# Editing a nanobody against Variovorax Rap1a

The target is a Rap1a immunity protein domain-containing protein from Variovorax, and the sequence here may be just one domain of it.

Target: MPRFHRMFGLLLALAMVSGAAQANTNGNELLAWLGGANQERADALRYIDGVVDGIAVGSQTAGKETVCLPAGVNLGQIADLVAQDIRRTPATRHLDAYVLIYASLVNTWPCKPSN

Starting nanobody: QVQLVESGGSLVQPGGSLRLSCAASGRTSSIYIMGWFRQAPGKEREFVAAIFLEIDHINYADSAKGRFTLSRDNTKNTVYLQMNSLKPDDTAVYYCAAFVLNREDRGGLFKGYWGQGTQVTVSS

The predicted pose of the binder on its target:
């Protein structure tokens, strides 16, 4: 039974995180956070968590699910995959980090298997 | 697979305006990001603006904010870059780029396709 509380998570996470900590948050900055000291890494993880929640709420609102996380996937695992993908794609590191996170997740765990 | 054709580059005076167009053809339904980069003589190619087509989210480089506007037509196959308040520093070859999700091996998130470039010259 779906719950509407997830809708608020996406909208709040995208809006609040984008407006406060992410005025210029791009792939380069996210990589720097993830490679930084404990506080910087923790901030990056909170940001990624907000984006993941935002994707889930946005998908339900639009009626179009694109990312399907398997059971048991944790935030550290997501951060590792996202960092690897962004590092390997230097041409787009200047784009907003949440776009890159979305691309990484939809490539890794698409709801419809890709060929 | 994706072909990009730029148009609209021209010589303009400082303070002038110019509108660039990029038409995509081929396998356009797979395009995830479209945007503009530029390269001035002797400099590295730099990002200008891009749109994430799925949700119409637009990124601008700091140098473009407030002066340039990226938009697209209803078909989503053409993007435009409206450039206002042009300065001599905006002189460059402007390249359209399209990025497709790279579902194959080799690493990167995207496979990139590039147009031939269109020259923009801002001089007094």
């Amino acid at each position: 039974m779906p719950r509407f509380h997830r809708m608020f998570g996406l909208l709040l996470a995208l809006a609040m995180v984008s407006g406060a900590a992410q005025a210029n948050t791009n792939g380069n900055e996210l990589l720097a956070w993830l490679g930084g000291a404990n506080q910087e890494r923790a901030d990056a993880l909170r940001y990624i968590d907000g984006v993941v929640d935002g994707i889930a709420v946005g998908s339900q609102t639009a009626g179009k699910e694109t990312v399907c996380l398997p059971a048991g996937v944790n935030l550290g695992q997501i951060a590792d995959l996202v960092a690897q993908d962004i590092r390997r794609t230097p041409a787009t590191r200047h784009l907003d980090a949440y776009v890159l996170i979305y691309a990484s997740l939809v490539n890794t765990w698409p709801c419809k298997p890709s060929n | 697979q994706v072909q990009l054709v730029e148009s609209g580059g021209s010589l303009v005076q400082p303070g002038g305006s110019l509108r660039l167009s990029c038409a995509a053809s081929g396998r356009t339904s797979s395009i995830y990001i479209m945007g503009w980069f530029r390269q001035a003589p002797g400099k590295e190619r730099e990002f200008v603006a891009a749109i994430f087509l799925e949700i119409d989210h637009i990124n601008y480089a700091d140098s473009a904010k407030g002066r340039f506007t990226l938009s697209r037509d209803n078909t989503k196959n053409t993007v435009y870059l409206q450039m206002n308040s042009l300065k001599p520093d905006d002189t460059a070859v402007y390249y359209c780029a399209a990025f497709v999700l790279n579902r194959e091996d080799r690493g990167g998130l995207f496979k990139g396709y590039w147009g031939q470039g269109t020259q923009v010259t801002v001089s007094s």

The site spans target residues L81 to T108. A loop carrying T89, A91, T92, H94, L95 and D96 joins two helical stretches, the first presenting D85 and R88, the second Y98, V99, L100, Y102, A103, S104, V106 and N107.

The binder is a 124-residue nanobody, numbered sequentially rather than by an antibody scheme. It meets the site with its three binding loops, CDR1, CDR2 and CDR3, and part of its framework. Each design is built from the best design so far and compared with it. All structures and effects come from comparing computer predictions of the interface, and none is measured.

## F to S at position 110

Changing F to S at position 110, in CDR3, is predicted to be harmful. The binder's F110 rests against target T89, T92, L100 and A103, whereas the serine version cannot be placed with confidence. A small polar side chain probably cannot replace the ring's broad nonpolar surface. The starting design stays.

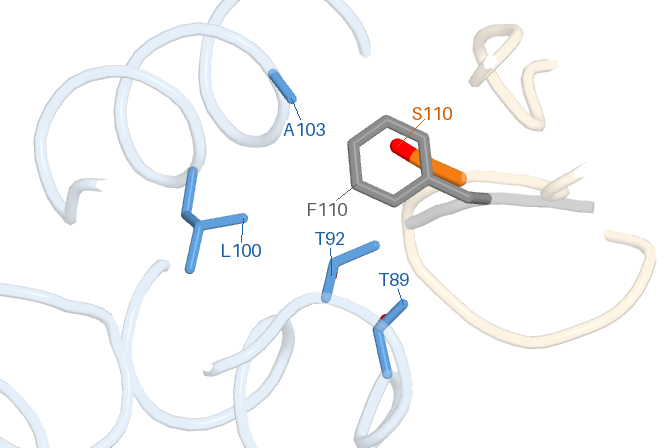
F to S at position 110 near target T89, T92, L100 and A103, with the old side chain gray, the new one orange and target residues blue. The close-ups each come from a single predicted structure, whose polar contacts are dashed; the discussion ignores those that don't recur across predictions.

## Y to V at position 32, L to K at position 109

Y to V at position 32 with L to K at position 109 scores below the starting design. In CDR1, Y32 lies against target Y102 and A103. In CDR3, L109 nestles among target D85, T89, L100, A103 and S104, its backbone hydrogen bonding to T89. The edited binder has no reliable pose. Either shrinking the ring or charging an enclosed position could be responsible, and both edits are dropped.

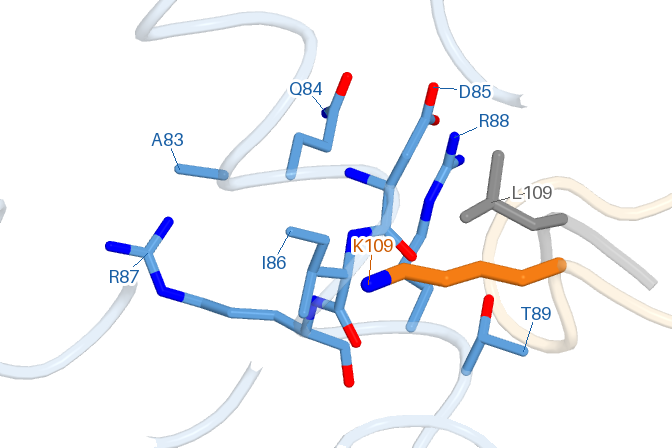
L to K at position 109, overlaid on the earlier design's pose beside target D85, I86 and T89.

## Y to W at position 32

Y to W at position 32 is predicted to boost binding. Tryptophan keeps tyrosine's contacts with target Y102 and A103 and also reaches V106. The larger ring probably covers more of this nonpolar helix face, outweighing the contact that binder L109 and F110 lose with target L100. W32 is carried forward.

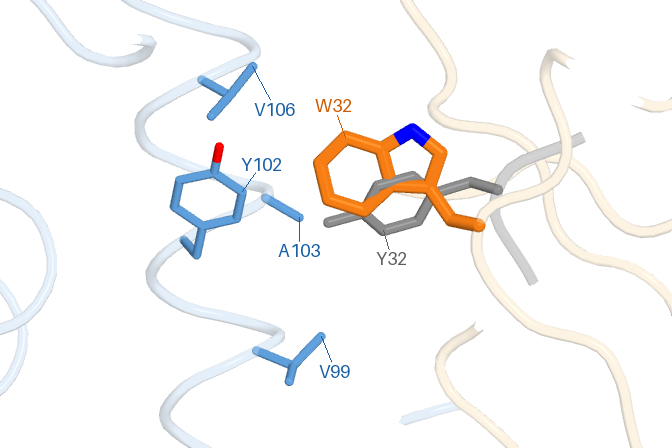
Y to W at position 32 beside target V99, Y102, A103 and V106.

## G to W at position 108

G to W at position 108, in CDR3, is expected to hurt. Glycine only grazes target R88 and T89, while tryptophan presses against both, so added contact does not explain the result. The loop may need glycine's freedom to adopt backbone angles that other residues resist. G108 stays.

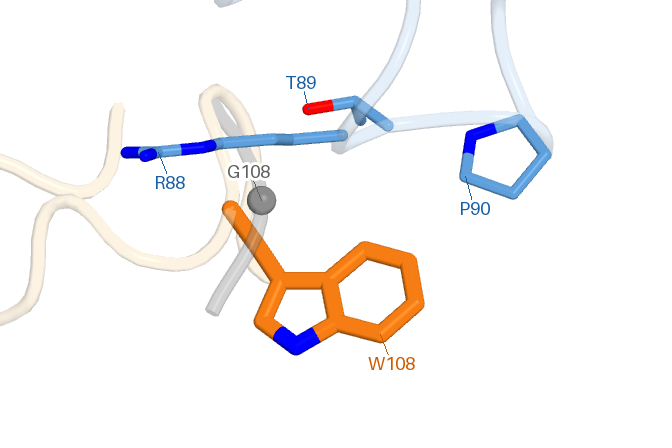
G to W at position 108 beside target R88, T89 and P90.

## H to S at position 57

With H to S at position 57, in CDR2, the binder is predicted to bind more tightly. Histidine touches target L12 and Y98 and hydrogen bonds to D96; serine instead hydrogen bonds to Y98. Binder I55 gains contact with target L11, but binder F47 and N59 lose target L95, and N59 loses its bond to the D96 backbone. These mixed changes give no clear explanation, though a compact hydroxyl may fit more easily. S57 is kept.

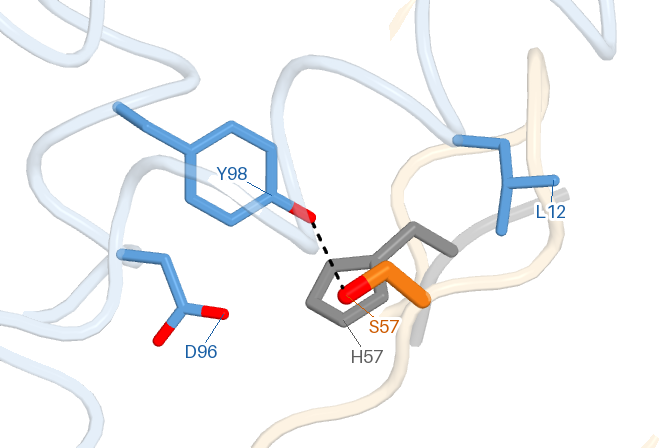
H to S at position 57 near target L12, D96 and Y98.

## R to D at position 27, I to R at position 33

R to D at position 27 together with I to R at position 33 is predicted to diminish binding sharply. Of these CDR1 residues, R27 has no lasting target contact, while I33 leans on target L95. The new pose is uncertain. Putting a charge against leucine is the likelier problem, although neither edit is tried alone. Both are discarded.

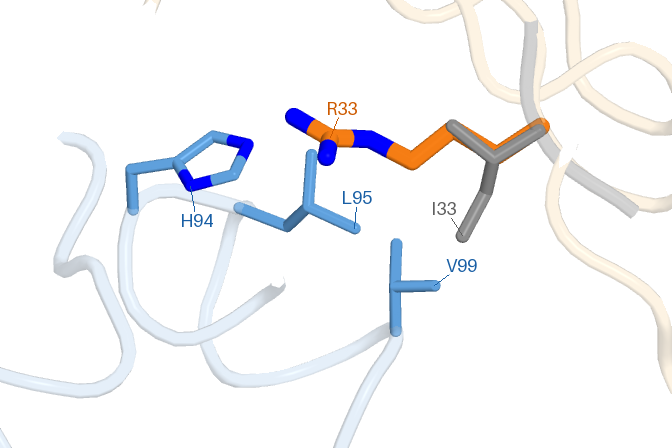
I to R at position 33, overlaid on the earlier design's pose near target H94, L95 and V99.

## F to L at position 99, G to L at position 108

The pairing of F to L at position 99 and G to L at position 108 scores far below the best design so far. Beforehand, F99 in CDR3 sits against target T92, and G108 skims target R88 and T89. Afterwards, no dependable pose emerges. Losing the flat ring, restricting the loop, or both could account for this, and neither edit is kept.

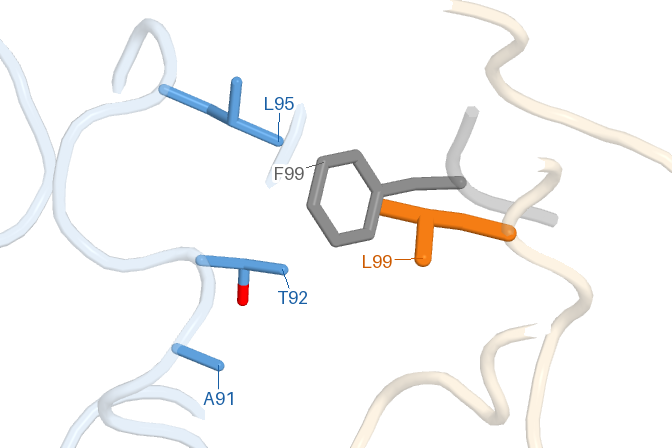
F to L at position 99 near target A91, T92 and L95.

## F to L at position 99, G to V at position 108

F to L at position 99, now with G to V at position 108, is predicted to be harmful. L99 only brushes target T92, V108 meets target R88, and the binder shifts. Binder R106 gains a salt bridge to target D85 and a hydrogen bond to T108, and binder N59 bonds to target D96. However, binder I33 leaves target L95, binder F37 leaves H94, and binder N102 loses its backbone bond to target N107. The new polar links apparently do not repay these losses, so the pair is dropped.

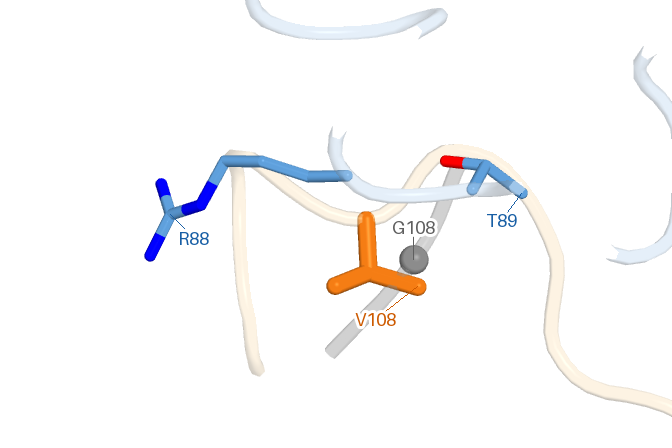
G to V at position 108 beside target R88 and T89.

## N to L at position 102, L to M at position 109

Combining N to L at position 102 with L to M at position 109 is expected to hurt badly. In CDR3, N102's backbone hydrogen bond to target N107 gives way to a glancing contact. M109 keeps its backbone bond to target T89, but trades side-chain contact with T89 and N107 for I86 and L100. Binder I55 also loses target L11. CDR3 may be seated less well, though the blame cannot be divided. Neither edit survives.

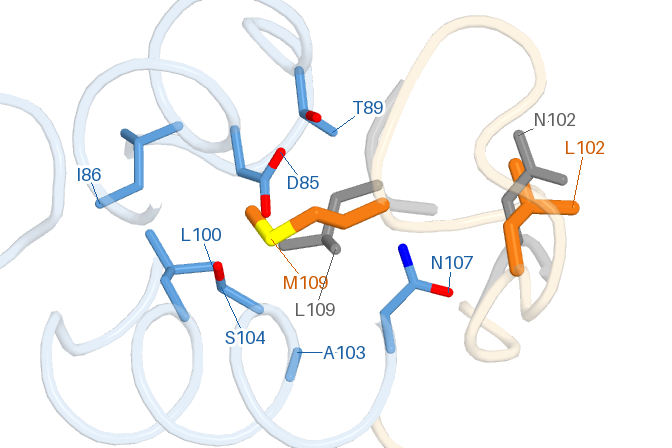
L to M at position 109 and N to L at position 102 near target D85, I86, T89, L100 and N107.

## L to R at position 109

On its own, L to R at position 109 is predicted to be very harmful. Leucine fits among target D85, T89, A103, S104 and N107; with arginine, the binder finds no convincing placement. Despite the nearby acidic D85, this space seems to suit a compact nonpolar side chain better than a long charged one. L109 remains.

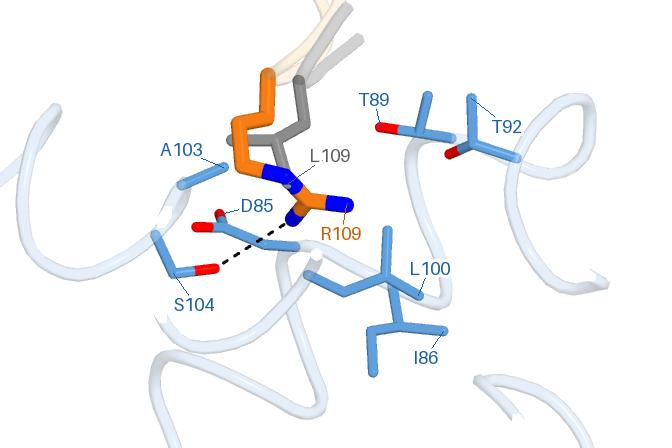
L to R at position 109 among target D85, T89, L100, A103 and S104.

## F to W at position 52, L to T at position 109

F to W at position 52 plus L to T at position 109 is predicted to bind much more weakly. F52, in CDR2, contacts target Y98 and V99, while L109 fills its niche between target T89 and A103. The variant's pose is unresolved. Tryptophan might crowd the helix, or threonine might underfill the niche. Both edits are set aside.

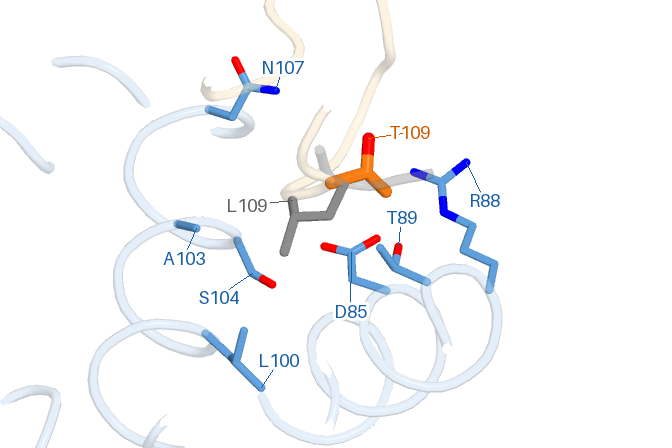
L to T at position 109 among target D85, T89, A103, S104 and N107.

## R to D at position 103

R to D at position 103, in CDR3, is predicted to be harmless, scoring about level with the best design so far. Arginine's hydrogen bond to the target V106 backbone disappears, and aspartate just skims target N107. Binder N102 loses its backbone bond to N107, while binder F47 regains target L95. Tolerating a charge reversal suggests that the arginine contributes little. With no gain, the edit is not adopted.

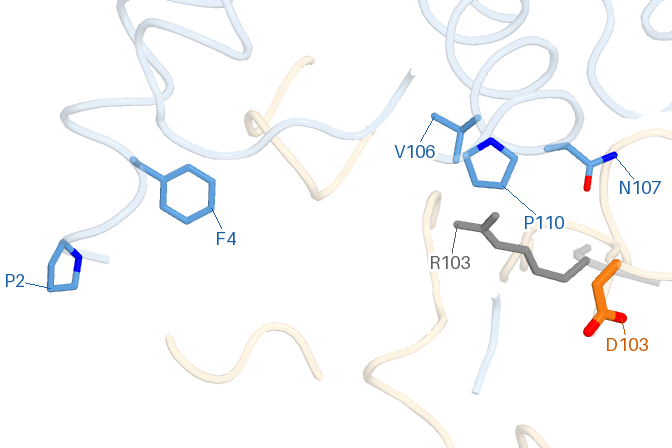
R to D at position 103 near target V106, N107 and P110.

## R to G at position 103, G to D at position 107

R to G at position 103 alongside G to D at position 107 is predicted to be helpful. Binder G103 bonds through its backbone to target N107, replacing arginine's link to V106. Binder D107 merely grazes target R88, where glycine made a backbone hydrogen bond, so no salt bridge explains the gain.

The pose shifts: binder N59 recovers target L95 and bonds to both the backbone and side chain of D96, while binder I55 loses target L11 and binder N102 loses target N107. The benefit may lie in this reseating. Both edits are carried forward, with neither credited alone.

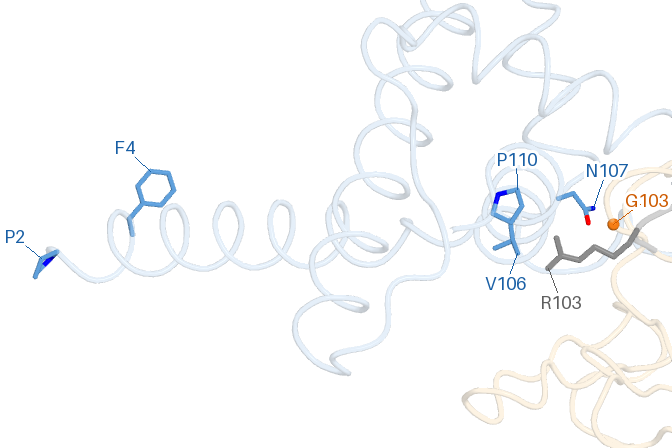
R to G at position 103 near target V106, N107 and P110.

## F to S at position 52, I to F at position 55

F to S at position 52 with I to F at position 55 scores above the best design so far. S52 keeps contact with target V99 but gives up Y102. Where I55 touches only target Y98, F55 spans Y98, V99 and Y102. Binder A50 gains target L95, binder N59 gains H94, and binder S57 bonds to D96, although binder L109 loses target I86 and a backbone bond to N107. The smaller residue at 52 plausibly makes room for a ring arriving from 55. The pair is kept.

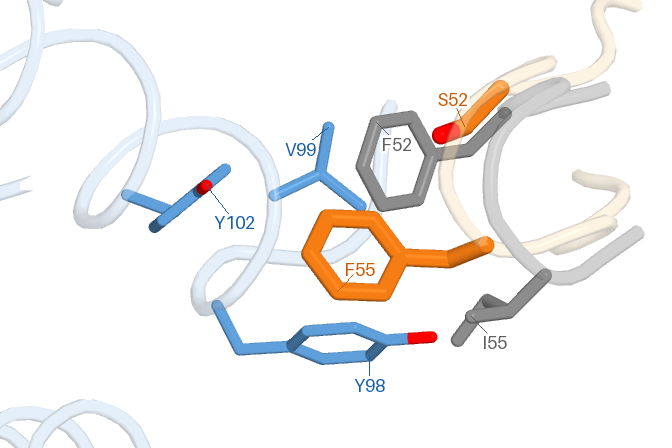
I to F at position 55 and F to S at position 52 beside target Y98, V99 and Y102.

## F to I at position 55, G to S at position 108

F to I at position 55 with G to S at position 108 is predicted to diminish binding. Isoleucine still reaches target Y98, V99 and Y102, and serine, like glycine, hardly meets R88 and T89, so the local contacts explain little. Elsewhere, binder A50 loses target L95 and binder N59 loses H94. A poorer fit without the ring or a stiffer CDR3 could each contribute. F55 and G108 stay.

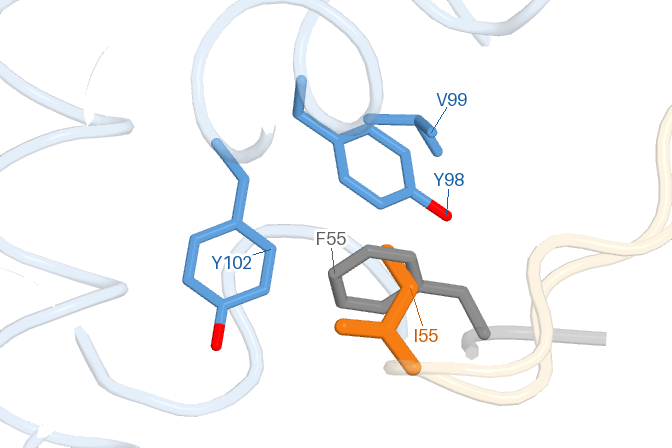
F to I at position 55 beside target Y98, V99 and Y102.

## G to S at position 108, L to K at position 109

G to S at position 108 combined with L to K at position 109 is expected to hurt greatly. S108 makes no consistent target contact. K109 forms a salt bridge with target D85 and a hydrogen bond to T108, but abandons leucine's contacts with T89, L100, A103 and S104 and its backbone bond to T89. Binder W32 trades target Y102 and V106 for V99, binder F110 picks up D85, and binder A50 loses L95. The salt bridge seems a poor exchange for snug packing, though serine may share the blame. Neither edit is kept.

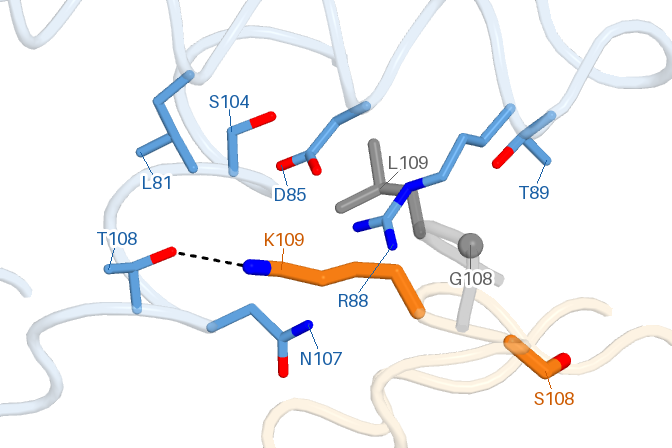
L to K at position 109 and G to S at position 108 near target D85, R88, T89, N107 and T108.

## The resulting design

The best design overall carries W32, S52, F55, S57, G103 and D107. It scores far above the start, with a confidently predicted interface.

Final nanobody: QVQLVESGGSLVQPGGSLRLSCAASGRTSSIWIMGWFRQAPGKEREFVAAISLEFDSINYADSAKGRFTLSRDNTKNTVYLQMNSLKPDDTAVYYCAAFVLNGEDRDGLFKGYWGQGTQVTVSS

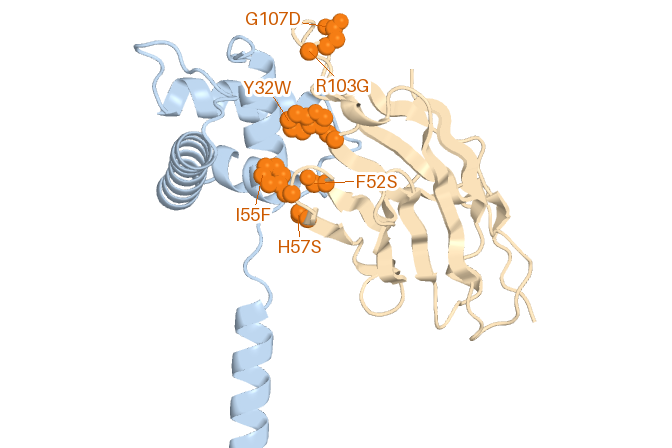
The whole final complex, with the target pale blue, the binder pale orange and side chains that differ from the start as orange spheres.

## What this target wants from a binder

The predictions favor aromatic cover along the target's second helical stretch: binder W32 over Y102, A103 and V106, and binder F55, paired with a small residue at 52, over Y98, V99 and Y102. In CDR3, they favor leucine at 109 and phenylalanine at 110, settled between target T89 and A103, with the backbone of 109 bonded to T89.

At the target's loop, the modelled interface uses nonpolar binder residues I33, F37, F47, A50 and F99 against A91, T92, H94 and L95. Small polar S57 and N59 supply hydrogen bonds to target D96. Binder position 103 appears tolerant, and its glycine is favored in company with aspartate at 107.

The predictions argue against a small polar residue at binder position 110, a long charged one at 109, and bulk at 108. Every design replacing G108 or L109 scores lower, as do those replacing I33 or F99, although most carry a second edit. On this surface, a new contact or salt bridge is not expected to help if it disturbs the existing nonpolar fit.